Engineer: The target is the putative helix-turn-helix protein, YlxM / p13 like, from Selenomonas, possibly just one domain of it.

Target sequence: MNQKSKDARSQLKRATRREFERLVYEAMLTPMQEHIIRLHIVKDVSVPIIAMRMALSETTVRNNLAAIYDKVAKI

Starting nanobody, numbered sequentially: QVQLVESGGGLVRTGGSLRLSCAASGSTFGLSAFKWYRQAPGLQREWIATILSSGKTKYASSVEGRFTGSRENEETVYLYLNNLEPEDTAVYYCEVFNPDTRQKYWGQGTQVTVSS

Folding the sequences together gives this model.
């Protein structure tokens, strides 16, 4: 994960509730991406568990997390 | 709550220009980005532009280079439509979001009609 993506992840983790909602809206996430990021960042659910709960591969979850962080970095 | 009003639509010939406005009123404190969508008859609503809270703008590929968004203030944004084509004919809507309440707001839309 590049530095811009690490910064975006950290920003999401440190965000207040209001700031998190702003970032999610402004990043223009898909409904699936929004679900993934709320599980991972807000509820601290691991990638394997997210994959199992959403019936996705772990690779799909990781690829969507990378895309989410890229979208947030470009705000 | 928040009311959004789109305006500035009308009839214009191919190659023409229009400026659309989106004005928010009511409880407008803390609104986030404004997004522009359009909907042509029989088609799904299409995202076309976002004016972020920072003032940075993003565009769908179908309009990039021809449309320009700008933000006047926290409550008002514009969309400049240049080099209009008949395919741009649609009702144009804006959307805004309050991150404190997680409420989205949109208006009735403004009609843009581009004739040959």
């Amino acid at each position: 994960m590049n530095q811009k993506s690490k910064d975006a992840r950290s920003q999401l983790k440190r965000a207040t509730r209001r700031e998190f909602e702003r970032l999610v809206y402004e990043a223009m996430l898909t409904p699936m991406q929004e679900h993934i990021i709320r599980l991972h960042i807000v509820k601290d659910v691991s990638v394997p568990i997210i994959a199992m709960r959403m019936a996705l591969s772990e690779t799909t979850v990781r690829n969507n997390l990378a895309a989410i962080y890229d979208k947030v970095a470009k705000i | 709550q928040v009311q959004l009003v789109e305006s500035g639509g009308g009839l214009v010939r191919t190659g023409g220009s229009l400026r659309l406005s989106c004005a928010a009123s009511g409880s407008t404190f803390g609104l986030s980005a404004f997004k522009w969508y359009r909907q042509a008859p029989g088609l799904q609503r299409e995202w076309i532009a976002t004016i972020l809270s920072s003032g940075k703008t993003k565009y769908a590929s179908s309009v990039e280079g021809r449309f320009t968004g700008s933000r006047e203030n926290e409550e008002t944004v514009y969309l400049y439509l240049n080099n209009l084509e008949p395919e741009d004919t649609a009702v144009y809507y804006c959307e805004v979001f309050n991150p404190d309440t997680r409420q989205k707001y949109w208006g009735q839309g403004t009609q843009v009609t581009v004739s040959s």

Analyst: Every structure and outcome here comes from computational prediction, not measurement.

Engineer: Do A33G and K56R make this binder stickier to the target?

Analyst: Yes, it is predicted to be stickier, and this variant becomes the running best. In CDR1, A33 rested against the target's Y25 and E26, whereas glycine hydrogen-bonds to E26 through its backbone, perhaps because it can approach more closely. In CDR2, arginine keeps lysine's contact with target I75 and adds a hydrogen bond to its backbone. Binder S32 loses its bond to E26, while binder K58 now meets target K74. Either replacement could account for the gain.

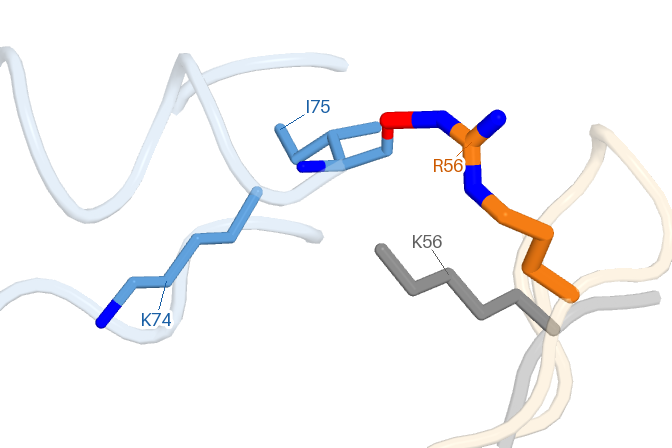
K56R beside target K74 and I75, with the old side chain gray, the new one orange and target residues blue. Throughout, dashed lines are the polar contacts of just the one model drawn; some don't hold up in repeat predictions, and the text doesn't count them.

Engineer: Does the L52Y and D100N variant represent an improvement in binding?

Analyst: No, predicted binding is neither better nor worse, so the running best stands. Tyrosine in CDR2 lies against target E26 and I75, as leucine did. Asparagine in CDR3 still touches target R18 but lacks the charge for aspartate's salt bridge, and binder K58 leaves K74. The larger ring might be offsetting those losses.

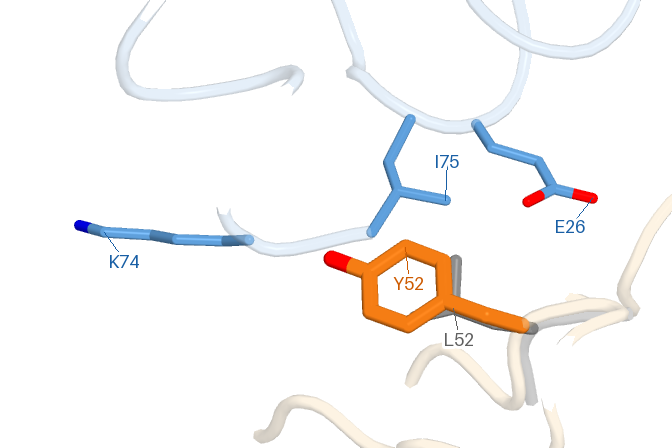
L52Y with target E26, K74 and I75.

Engineer: Tell me whether K58D and E95H leave the binder better or worse than the running best.

Analyst: Worse, by prediction. Aspartate at CDR2 position 58 makes no lasting contact where lysine met target K74. At the base of CDR3, histidine retains glutamate's packing and hydrogen bonding with target Y25 and adds a backbone bond, though binder K104 loses touch with that tyrosine. The contacts don't clearly explain the decline.

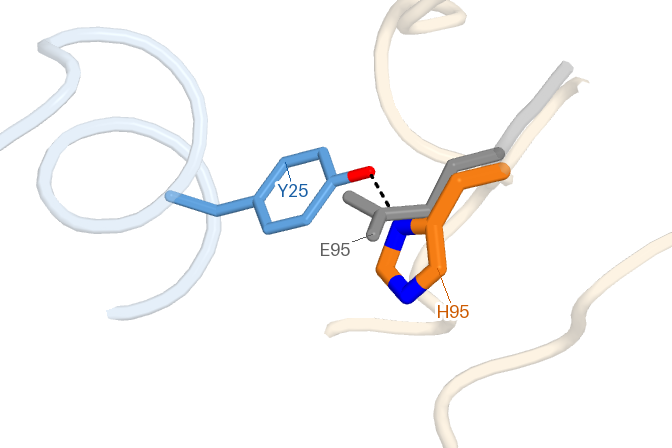
E95H beside target Y25.

Engineer: What is the expected affinity change for P99V with D100H?

Analyst: A decrease is expected. In CDR3, proline nestled against target R18, E21 and R22, but valine misses E21. Histidine touches R18 without a salt bridge, and binder G30 loses its backbone bond to R18. Proline's rigid ring may help shape the loop for this helix.

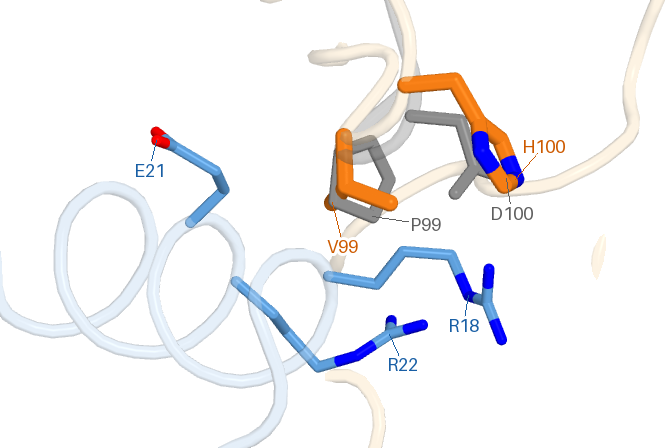
P99V and D100H with target R18, E21 and R22.

Engineer: Would K35M and P99R make the binder stickier?

Analyst: No, the model makes it far less sticky, and the pose changes. K35, in CDR1, lay along target Y25 and M28 and hydrogen-bonded to the Y25 backbone; methionine cannot donate that bond and ends up against target K74. Arginine at 99 bonds to Y25 instead of occupying proline's site, where target R18 and R22 would plausibly repel it.

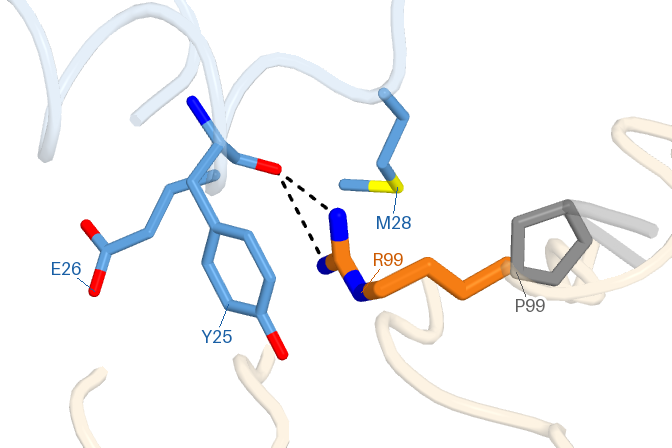
P99R with target Y25, E26 and M28, the old binder laid onto the new pose.

Engineer: Is K35I with E95L an improvement?

Analyst: No, it is a large predicted regression, with no reliable placement on the target, so the new contacts are unknown. Both original side chains hydrogen-bonded to target Y25, which isoleucine and leucine side chains cannot do. I infer that this site needs polar partners as well as packing.

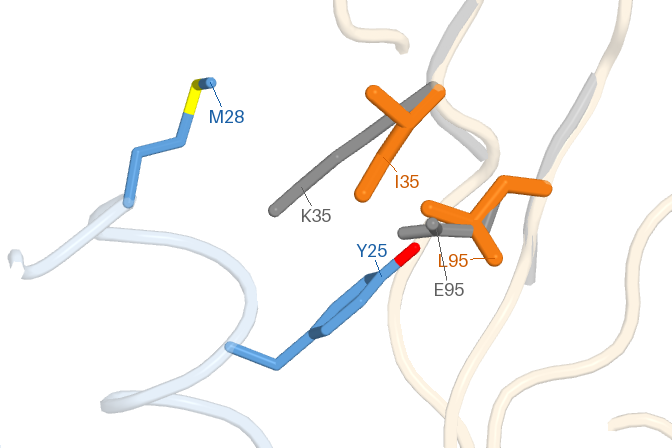
K35I and E95L with target Y25 and M28, the variant laid onto the earlier design's pose.

Engineer: Do F29S and L52F leave binding better or worse?

Analyst: Better in the prediction, and both carry forward. In CDR1, F29 only grazed target R18, and serine makes no stable contact. F52 meets the same target residues as leucine, E26 and I75, and its broad ring may cover them more fully, though the contacts alone don't explain the gain. Binder K58 leaves target K74, so that contact looks dispensable.

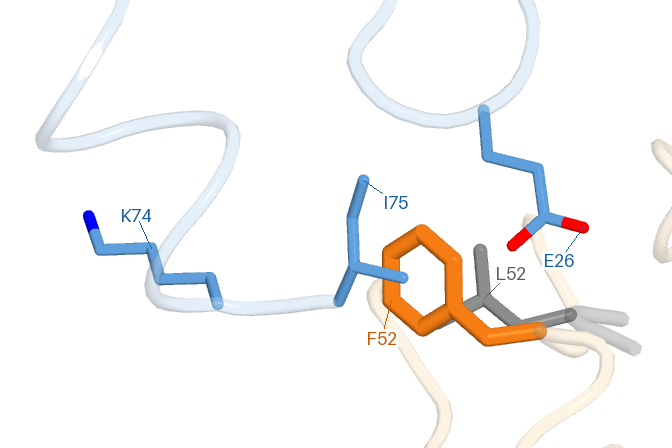
L52F with target E26, K74 and I75.

Engineer: What affinity change is expected for F34M with R102L?

Analyst: None to speak of is predicted, and neither is kept. CDR1 position 34 has no steady hold on the target before or after. In CDR3, leucine keeps arginine's packing against target E21, giving up the salt bridge but also removing a positive charge near target R38. Those effects may cancel. Binder S53 also loses its backbone bond to target E26.

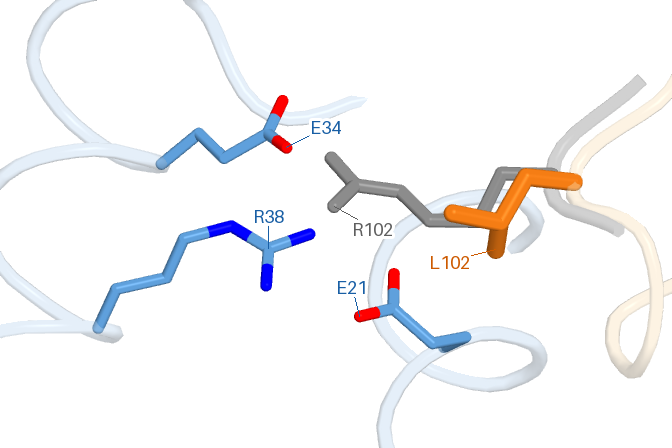
R102L with target E21, E34 and R38.

Engineer: Do D100Y and R102S make it stickier?

Analyst: No, it is predicted to be much less sticky. Tyrosine touches and hydrogen-bonds to target R18, but aspartate's salt bridge and its backbone bond to target R17 disappear, as does binder G30's bond to R18. Serine, unlike leucine, loses target E21 altogether. Weakening both neighboring contacts probably loosens CDR3.

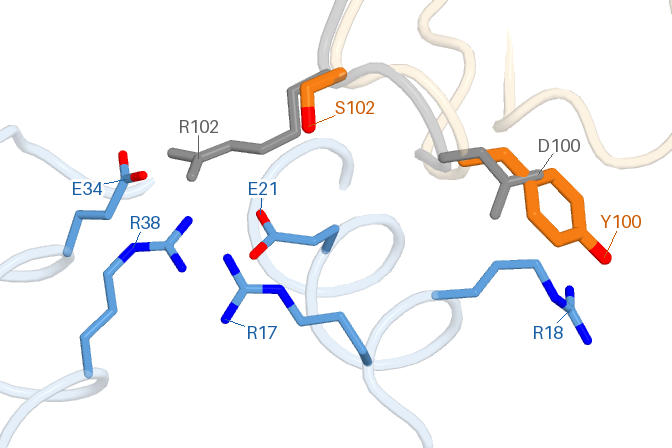
D100Y and R102S with target R17, R18, E21, E34 and R38.

Engineer: Does the E95S and D100V variant improve binding?

Analyst: No, computed binding regresses sharply. Serine hardly reaches target Y25, which glutamate both pressed against and hydrogen-bonded. Valine stays against target R18 but forfeits the salt bridge and the backbone bond to R17. Since the variant containing D100N held level without that bridge, the shortened side chain at 95 may matter considerably.

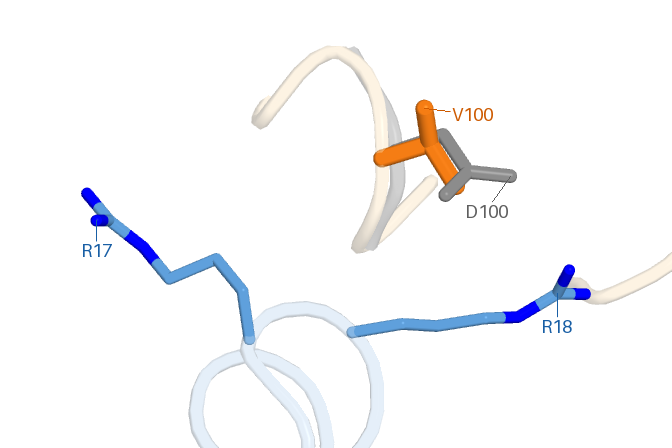
D100V beside target R17 and R18.

Engineer: Tell me whether G33V and S53T come out better or worse than the running best.

Analyst: Far worse, as modelled. Valine leans on target Y25 and E26 in place of glycine's backbone bond. In CDR2, serine hydrogen-bonded to target R22 and E26, whereas threonine only brushes E26. Binder S32 also loses Y25. These branched side chains likely crowd a spot that depends on close approach.

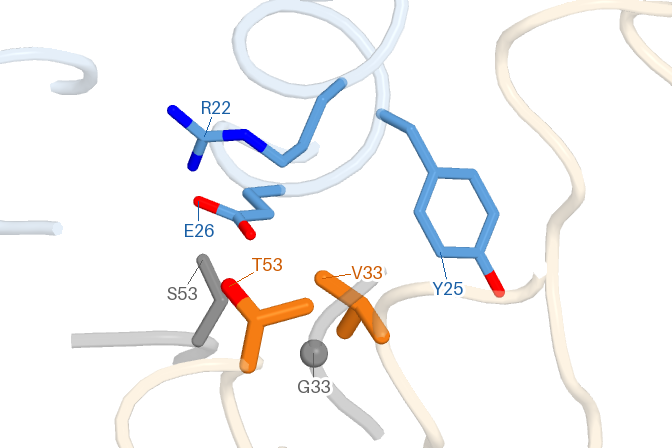
G33V and S53T with target R22, Y25 and E26.

Engineer: What do you expect of affinity with F52T and P99Q?

Analyst: A large predicted decrease. Threonine retains target I75 but not phenylalanine's contact with E26. Glutamine keeps target R18 and R22 but, like valine, misses E21. The binder also loses G30's bond to R18, S32's contact with Y25 and R102's salt bridge to E21, suggesting a broadly poorer fit.

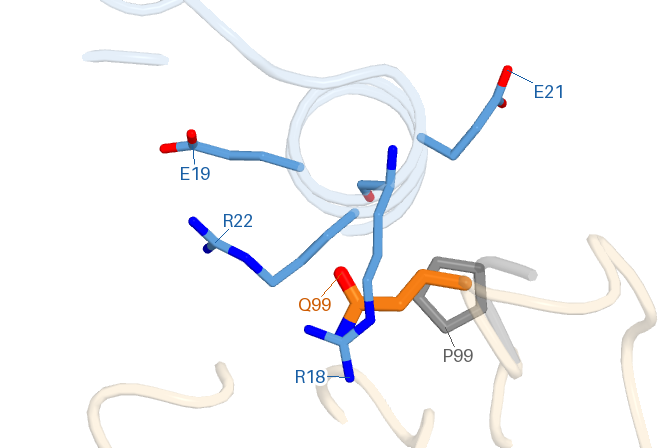
P99Q with target R18, E19, E21 and R22.

Engineer: Would T50S and R102L make the binder stickier?

Analyst: Yes, stickier by prediction, and this becomes the running best. CDR2 position 50 only skims target M28, whether threonine or serine. Leucine again rests on target E21, shedding both the salt bridge and the like charge near R38. R102L gave no gain alongside F34M, so its partner seems to matter, but the contacts don't show whether T50S helps or F34M hurt.

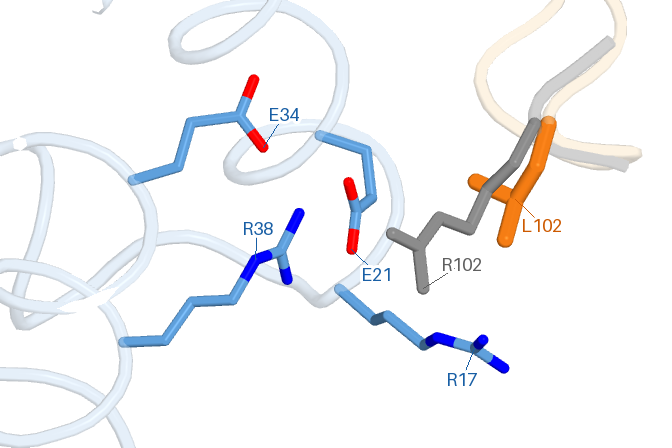
R102L with target R17, E21, E34 and R38.

Engineer: Does G33S with K104R represent an improvement?

Analyst: No, a predicted regression. Serine contacts target E26 and hydrogen-bonds to it, but glycine's backbone bond is gone. In CDR3, arginine lies against target Y25 as lysine did. Binder S32 loses Y25, and binder R56 loses a bond to the backbone of target A73. Even a small side chain at 33 may shift the loops.

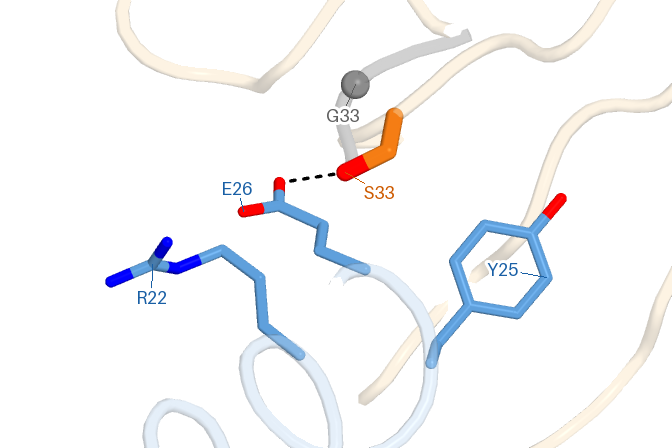
G33S with target R22, Y25 and E26.

Engineer: Is binding better or worse with K35P and F52V?

Analyst: Much worse, according to the model. Proline still touches target Y25 but loses lysine's hydrogen bond and its reach to M28. It may also distort the backbone, since binder G33 no longer bonds to target E26. Valine keeps phenylalanine's partners, E26 and I75, with less surface to offer.

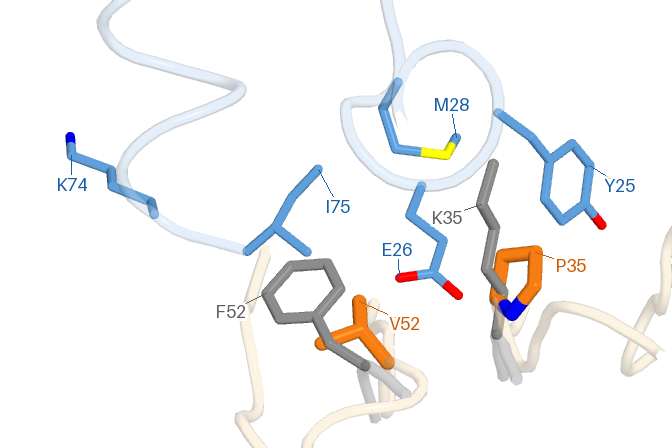
K35P and F52V with target Y25, E26, M28, K74 and I75.

Engineer: What is the expected affinity change for G33K with S53W?

Analyst: A steep predicted decrease, with no dependable pose. Glycine and serine both hydrogen-bonded to target E26, and serine to R22 as well. Lysine could in principle pair with glutamate, but there is probably too little room here for it or for tryptophan.

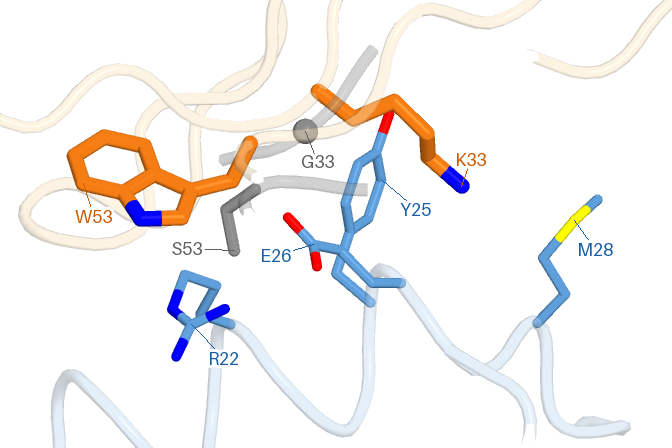
S53W and G33K with target R22, Y25, E26 and M28.

Engineer: Which design is best overall?

Analyst: The one carrying F29S, A33G, T50S, L52F, K56R and R102L. It is predicted to bind far better than the start, with a confidently modelled interface.

Final sequence: QVQLVESGGGLVRTGGSLRLSCAASGSTSGLSGFKWYRQAPGLQREWIASIFSSGRTKYASSVEGRFTGSRENEETVYLYLNNLEPEDTAVYYCEVFNPDTLQKYWGQGTQVTVSS

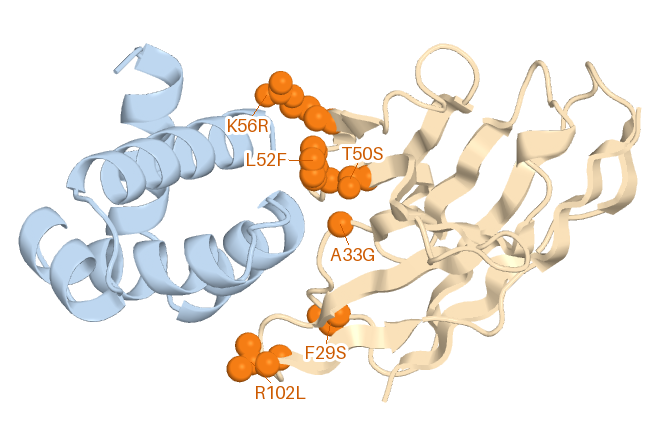
The final complex, with the target pale blue, the binder pale orange and side chains differing from the start as orange spheres.

Engineer: What does this target want from a binder?

Analyst: Replacements came in pairs, so individual preferences are inferred. Around target Y25 and M28, the predictions favor long, hydrogen-bonding side chains at binder K35 and E95, with packing from S32, W47, F97 and K104. Target E26 suits small partners, G33 and S53. Aromatic F52 spans target E26 and I75, while R56 bonds to the target's C-terminal backbone. Along the helix bearing target R18, E21 and R22, the predictions favor G30's backbone bond, rigid P99, acidic D100 and a side chain at 102 that reaches E21, charged or not. They disfavor added bulk at 33 or 53, small branched residues at 52, replacing P99, and removing the hydrogen bonds to Y25.